Student: How does a small helical binder grip a surface crowded with arginine and lysine, whose charges are already well served by water? The target is a PadR family transcriptional regulator from the Bacteroidota/Chlorobiota group.

Target sequence: MKETNLGEFQEVILLVILSQENRTYGAEIQRVLKEDLDRTISRGSLHTALTRLEQKGFITSEIGGATRERGGRRKKFFSVSNSGRASLIEAREIRERLWNKVPQVVLKGI

Starting minibinder: DPQTEKDLEDAFDFFLDIAFSAIAKTQNDIEDNPGLSLGEIEALLKELFAALAQAQRELEEDLIETFREARERARRRRGGGNQ

Co-folded model of the target and the binder:
Amino acid sequence: MKETNLGEFQEVILLVILSQENRTYGAEIQRVLKEDLDRTISRGSLHTALTRLEQKGFITSEIGGATRERGGRRKKFFSVSNSGRASLIEAREIRERLWNKVPQVVLKGI
Amino acid sequence: DPQTEKDLEDAFDFFLDIAFSAIAKTQNDIEDNPGLSLGEIEALLKELFAALAQAQRELEEDLIETFREARERARRRRGGGNQ
């Protein structure tokens, strides 16, 4: 069976969404990537990645935001699904297994 | 005013999210199905433009409401002594 194939940028996007209380929108994802990770991405490229993640079932979206109490305008919110969280955990566990095989003496010159 | 700027940013952010999501979906549908006929591609593009037209109408409504609210705030500031 093929293992989960989660690319590095997909992993980062999922982690950014989770870091924003698992409910965030495109402009905030863009801002967090730029401010926290020094990664600039266009809105179009971001939505290409988000759409692929949603098609894979790793994220969901909903329209929300505006209410009489809060005011403001609607937003399209993204959240990581149970499947998306499982994929992240599996990817981390695979990397941890490989890291555990790296002798510490090899890393000391870094 | 600061509230107007925030409301405009939110309205355009929502529009961009909807528009780019629709574009990405259409692009992926075409790329994922290389056997589509020209007629089938045309149907997907018509669906895209319908989605974009709906998003545009919603943006227009958000903008009208944003400026209506801004005008009300300006009236209350200037007219506070008229009442």

Tutor: Its contacts must repay the cost of displacing that water. Every structure and binding effect here is a computational prediction, not a measurement.

Student: Is Ile18Phe + Lys25Arg + Thr66Asn + Glu69Gln likely to make the binder stickier?

Tutor: No, likely less sticky. Positions 66 and 69, on the binder's second helix, lose their hydrogen bond and salt bridge to target Arg73. That may be the cost, though the substitutions at the marginal positions 18 and 25 could contribute. The start remains the incumbent, our best so far.

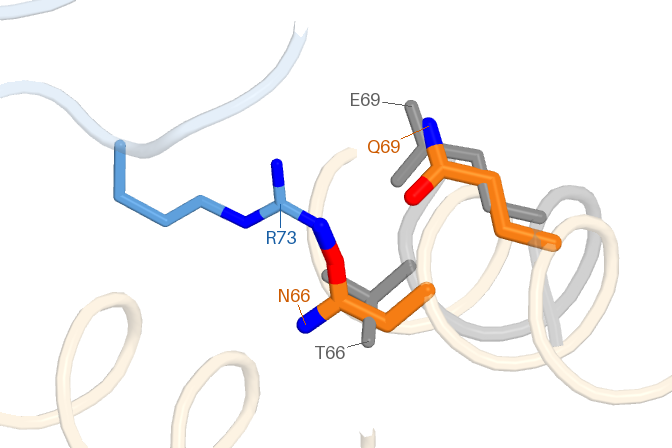
Thr66Asn + Glu69Gln beside target Arg73, with old side chains gray, new ones orange and the target's blue. Only one of the repeated predictions is pictured each time, with dashes for its possible hydrogen bonds; some don't hold up in repeat predictions, and the text doesn't count them.

Student: Does Asp10Ile + Asp32Lys bind more tightly or more loosely than the incumbent?

Tutor: Far more loosely, by prediction, with no reliable placement. These first-helix aspartates pair with target Lys75 and Arg52 respectively, so removing one charge and reversing the other plausibly weakens the attraction.

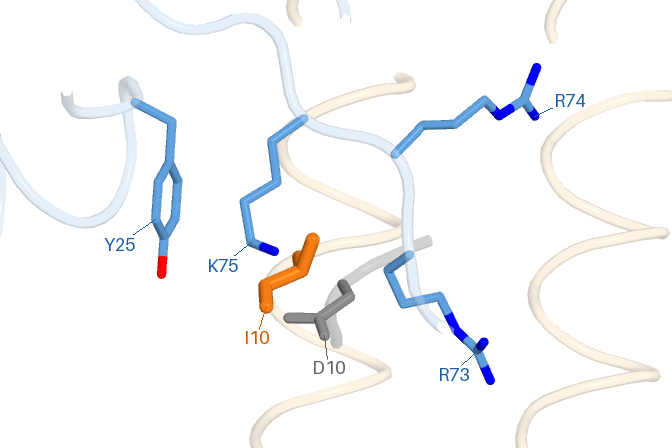
Asp10Ile with target Arg73, Arg74 and Lys75.

Student: So if I introduce Phe14Gln + Glu31Lys, does binding go down?

Tutor: Yes, predicted binding drops sharply, and the arrangement becomes uncertain. Binder Phe14 originally rests against target Ile63, Arg74 and Lys75, while binder Glu31 pairs with target Arg52. Lysine could repel that arginine, but neither substitution is isolated.

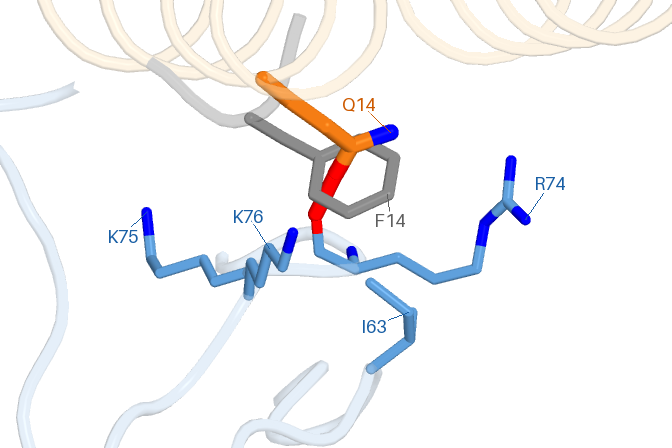
Phe14Gln with target Ile63, Arg74 and Lys75.

Student: Is Phe14Ser likely to make it stickier?

Tutor: Yes, likely stickier, and it becomes the incumbent. Serine trades the ring's packing for a hydrogen bond to target Lys75. Binder Asp17 gains contacts with target Gly26 and Ala27, although the second helix loses salt bridges. Perhaps a small hydroxyl lets the first helix settle better.

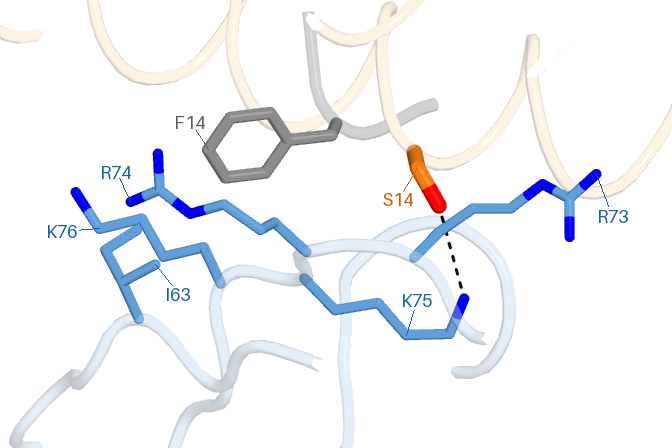
Phe14Ser with target Ile63, Arg74 and Lys75.

Student: Does adding Leu16Gln + Ser21Glu + Asn28Val + Glu65Arg tighten or loosen binding?

Tutor: It tightens in the model, so all four carry forward. Gln16 hydrogen-bonds to target Arg43, which leucine only grazes, and Glu21 turns a hydrogen bond with target Lys76 into a salt bridge. Val28 keeps the packing against target Thr51 and Arg52 without asparagine's hydrogen bond, and Arg65 reaches the backbone of target Gly71. Better partners for the basic residues may explain it, but the credit belongs to the set.

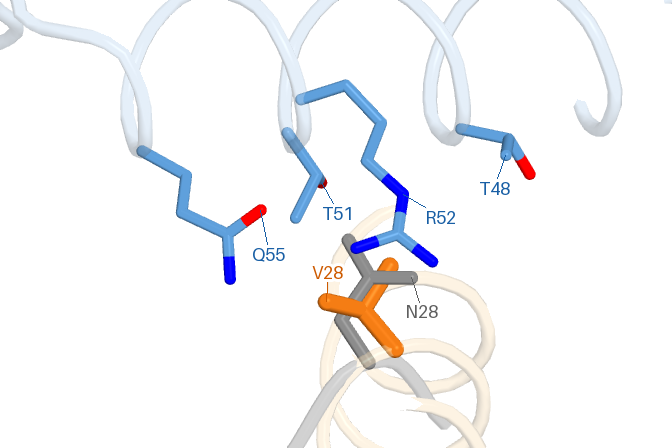
Asn28Val with target Thr51 and Arg52.

Student: With Gln16Trp + Asp17Ala + Glu31Tyr + Glu61Val, does binding fall?

Tutor: Yes, computed binding falls steeply, leaving no trustworthy complex. Binder Asp17 normally pairs with target Arg43 and hydrogen-bonds to the target's His47 and Gly26–Ala27 backbone. Alanine's methyl can do none of that, and the acids facing target Arg52 and Arg68 also disappear.

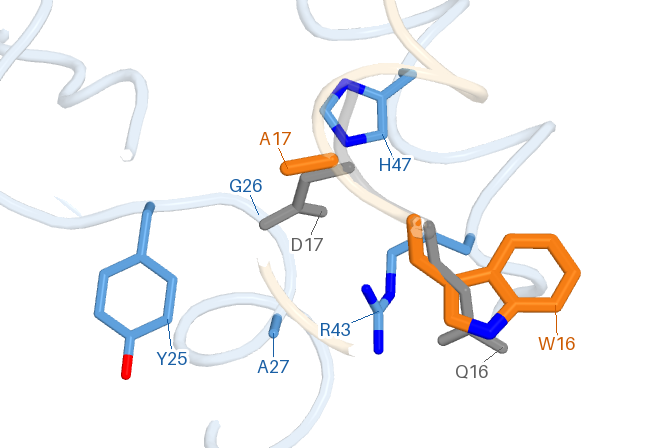
Asp17Ala + Gln16Trp laid onto the earlier design's pose, near target Gly26, Arg43 and His47.

Student: Should Asp10Ser + Asp17Phe + Glu21Ser + Glu31Arg be stickier?

Tutor: No, likely far less sticky, and its placement is unresolved. It strips away acids facing target Arg73, Arg43, Lys76 and Arg52, which probably spoils the charge match along the first helix.

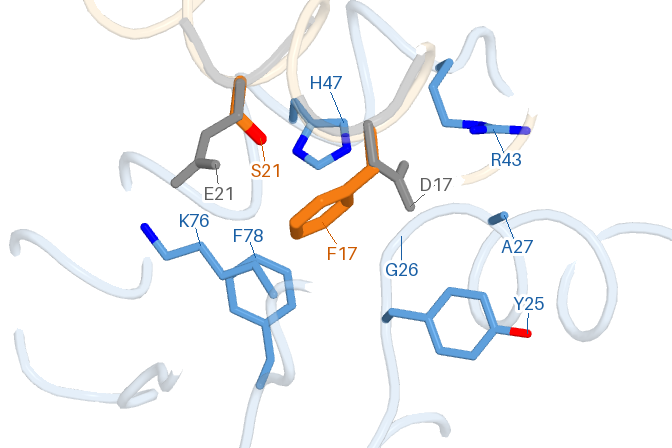
Asp17Phe + Glu21Ser laid onto the earlier design's pose, near target Arg43, His47 and Lys76.

Student: Is Ala11Leu + Asp17His tighter or looser?

Tutor: Much looser, as modelled. Leu11 meets target Arg73 just as alanine does. His17 hydrogen-bonds to target Gln30 and His47, but lacks aspartate's backbone bonds and its salt bridge with target Arg43. Polarity alone seems a poor replacement for that carboxylate.

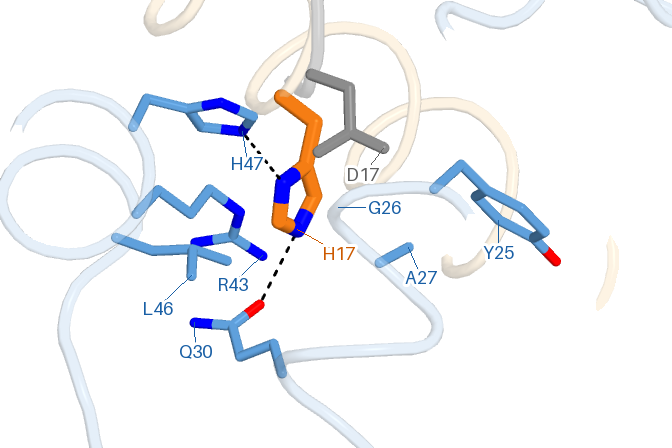
Asp17His with target Gln30, Arg43 and His47.

Student: If I introduce Glu21Trp + Val28His + Glu31Asn + Glu58Ile, does binding drop?

Tutor: Yes, a large drop is predicted, without a dependable structure. The acids pairing with target Lys76, Arg52 and Arg74 all go, and the new rings may crowd the target helix bearing His47 and Thr51.

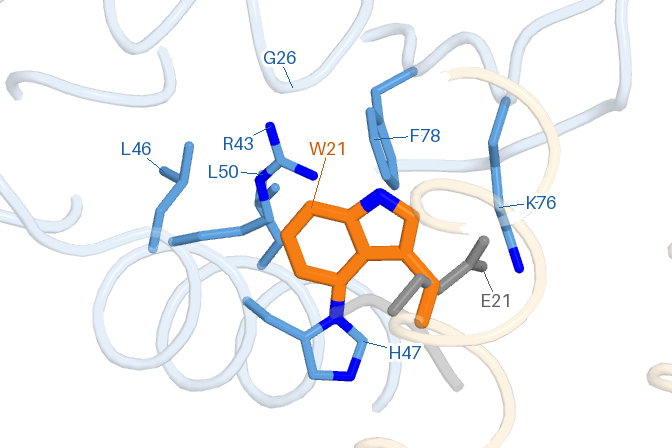
Glu21Trp with target His47, Lys76 and Phe78.

Student: Is Lys25Glu likely to add stickiness?

Tutor: No, it is likely less sticky. Repulsion from target Lys76 becomes a salt bridge, which looks helpful, yet binder Glu21 loses its packing against target His47. The neighbouring acids might compete, but the contacts don't settle the cause.

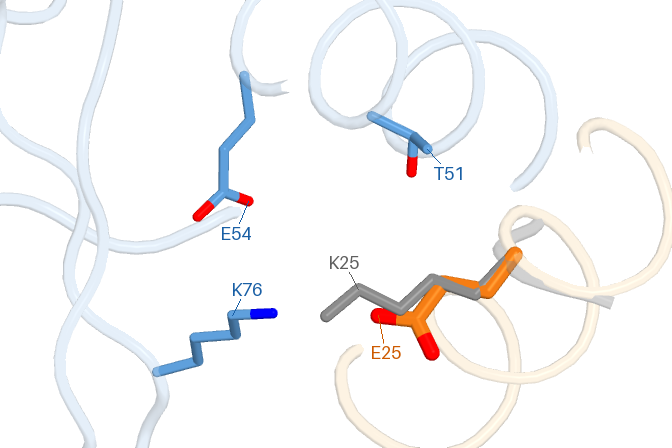
Lys25Glu with target Glu54 and Lys76.

Student: Does Asp10Phe + Glu58Ile hold more tightly or more loosely?

Tutor: Far more loosely, the prediction says. Phe10 spreads across target Arg70, Arg73 and Lys75, while Ile58 touches target Arg74 without glutamate's salt bridge. Despite new second-helix contacts, greasy packing apparently cannot replace these charges.

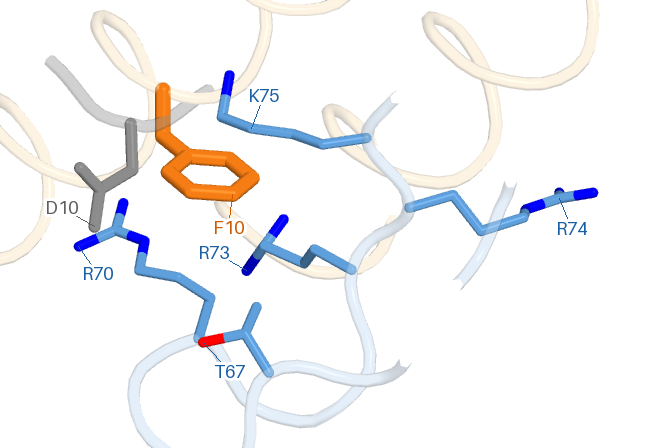
Asp10Phe with target Arg70, Arg73 and Lys75.

Student: So with Phe20Met + Glu21Asn + Lys25Gly + Val28Ala, does binding go down?

Tutor: Yes, modelled binding falls a long way, and the binder's position is left in doubt. The first helix loses the ring lying against target Arg43, Gly44 and His47, the acid paired with target Lys76, and some bulk beside target Thr51 and Arg52. Glycine may also loosen the helix, so no single substitution can take the blame.

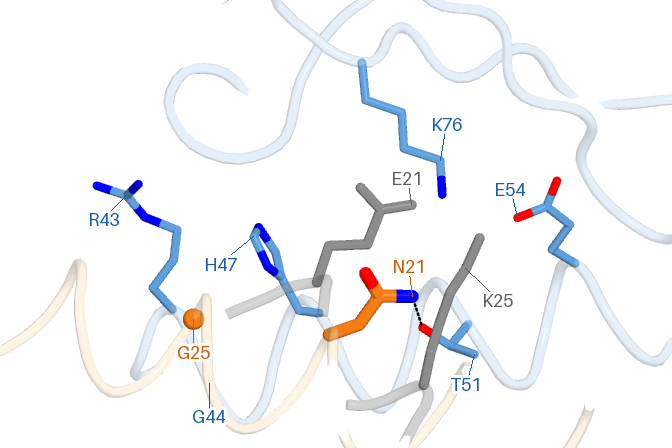
Glu21Asn + Lys25Gly with target His47, Glu54 and Lys76.

Student: Might Glu61Arg make it stickier?

Tutor: No, likely about unchanged, and the incumbent stays. The salt bridge to target Arg68 vanishes and the new arginine finds no lasting partner, suggesting that this pairing contributes little.

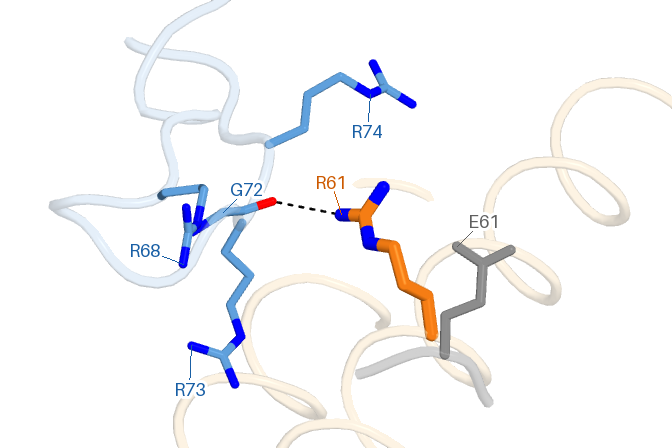
Glu61Arg with target Arg68 and Arg73.

Student: Is Ala24Asn + Glu58Lys tighter or looser than the incumbent?

Tutor: Much looser, by prediction, with no clear placement. Binder Ala24 nestles against target His47 and Thr48, where asparagine may not fit. Lys58 would also put a positive charge where glutamate pairs with target Arg74. Either could be responsible.

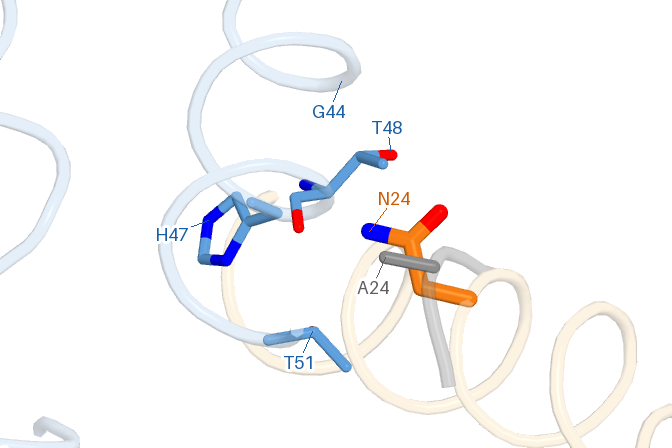
Ala24Asn with target His47 and Thr48.

Student: Does Asp10Glu lower binding?

Tutor: No, binding is expected to hold about steady, so the substitution isn't kept. The longer acid turns packing against target Arg73 into a salt bridge, while binder Arg65 loses its hydrogen bond to target Gly71. These may cancel.

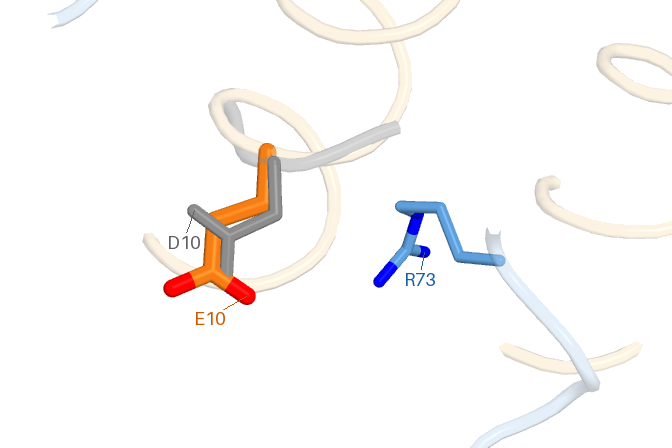
Asp10Glu with target Arg73.

Student: Is Asp13Glu + Gln27Ala + Asp32Gly + Glu58Leu a stickier candidate?

Tutor: No, likely far less sticky. Glu13 keeps aspartate's pairing with target Arg31 but loses target Arg43. Gly32 gives up target Arg52 and Gln55, and Leu58 cannot form the salt bridge to target Arg74. Binder Gln27 has little contact to lose, so the other three are likelier causes.

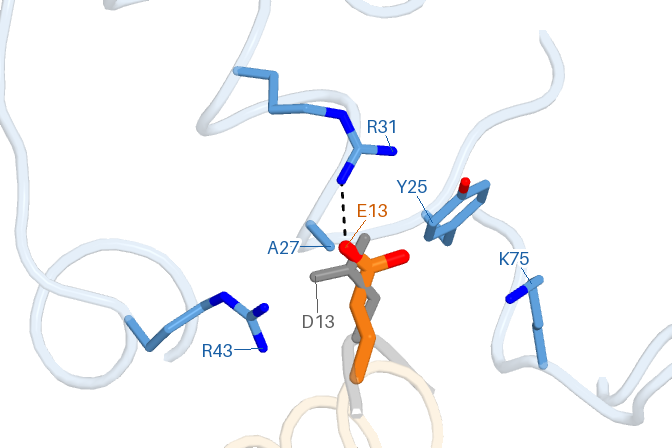
Asp13Glu with target Ala27, Arg31 and Arg43.

Student: Does Glu58Asp + Arg65Phe bind more tightly or more loosely?

Tutor: Neither; it is predicted to bind about as well, and the incumbent stands. The shorter Asp58 loses the bridge to target Arg74, and Phe65 only brushes target Gly71, where arginine hydrogen-bonds. Neither bond seems essential, though retaining a negative charge at binder position 58 may matter.

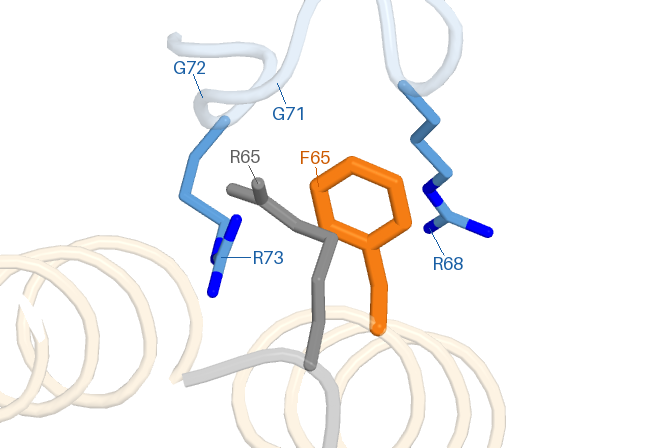
Arg65Phe with target Gly71 and Arg73.

Student: If I introduce Asp17Gln + Arg65Gln, does binding go down?

Tutor: Yes, computed binding drops greatly, and no convincing complex emerges. Since the previous candidate tolerates losing binder Arg65, suspicion falls on position 17. Glutamine is longer and neutral, probably ill suited to the niche between target Gly26, Arg43 and His47.

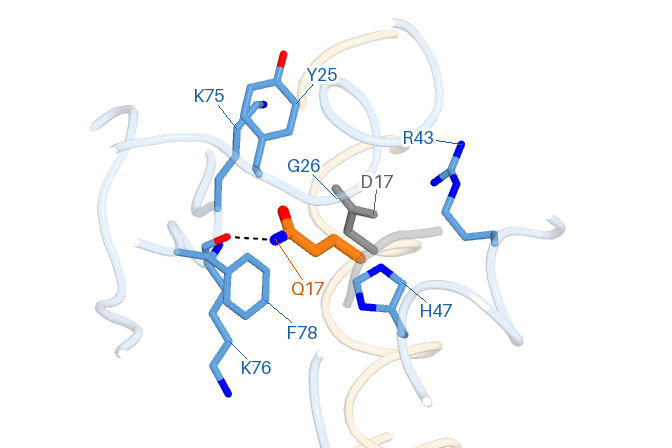
Asp17Gln with target Gly26, Arg43 and His47.

Student: Is Ser14Thr + Ile18Asn likely to make the binder stickier?

Tutor: Yes, likely stickier, and both carry forward. In the incumbent, Ser14 hydrogen-bonds to the backbone of target Arg74, which Ile18 scarcely reaches. Now Asn18 takes over that backbone bond while Thr14 bonds to target Lys75. Together they appear to satisfy this polar loop more fully.

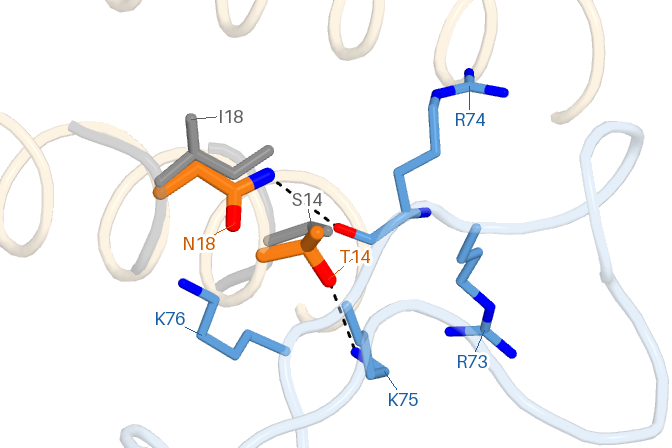
Ser14Thr + Ile18Asn with target Arg74 and Lys75.

Student: Which design comes out best overall?

Tutor: That candidate, which is predicted to bind far better than the start. Relative to the start, it carries Phe14Thr + Leu16Gln + Ile18Asn + Ser21Glu + Asn28Val + Glu65Arg.

Final sequence: DPQTEKDLEDAFDTFQDNAFEAIAKTQVDIEDNPGLSLGEIEALLKELFAALAQAQRELEEDLIRTFREARERARRRRGGGNQ

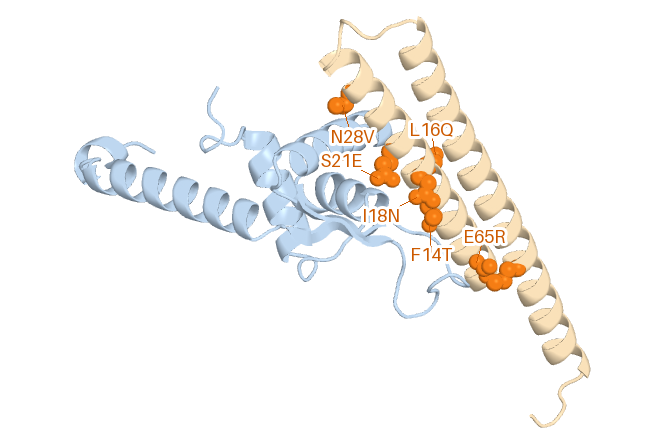
The whole final complex, with the target pale blue, the binder pale orange and side chains that differ from the start as orange spheres.

Student: What does this target want from a binder?

Tutor: The predictions favor an acidic first helix centred on Asp17, whose short carboxylate meets the target's Arg43, His47 and Gly26–Ala27 backbone. Every candidate replacing it fares far worse, though always with other substitutions. Around it, binder Asp13 pairs with target Arg31 and Arg43, binder Glu21 with target Lys76, and binder Glu31 and Asp32 with target Arg52. Either acid seems acceptable at binder positions 10 and 58.

They also favor a small hydroxyl at binder position 14, and the best design has hydrogen-bonding amides at 16 and 18, with Phe20, a small Ala24 and Val28 lying against the target helix. Binder positions 61 and 65 look more forgiving. The predictions argue against stripping or reversing the main acids, trading them for hydrophobic bulk, or assuming that every new salt bridge helps, as Lys25Glu shows.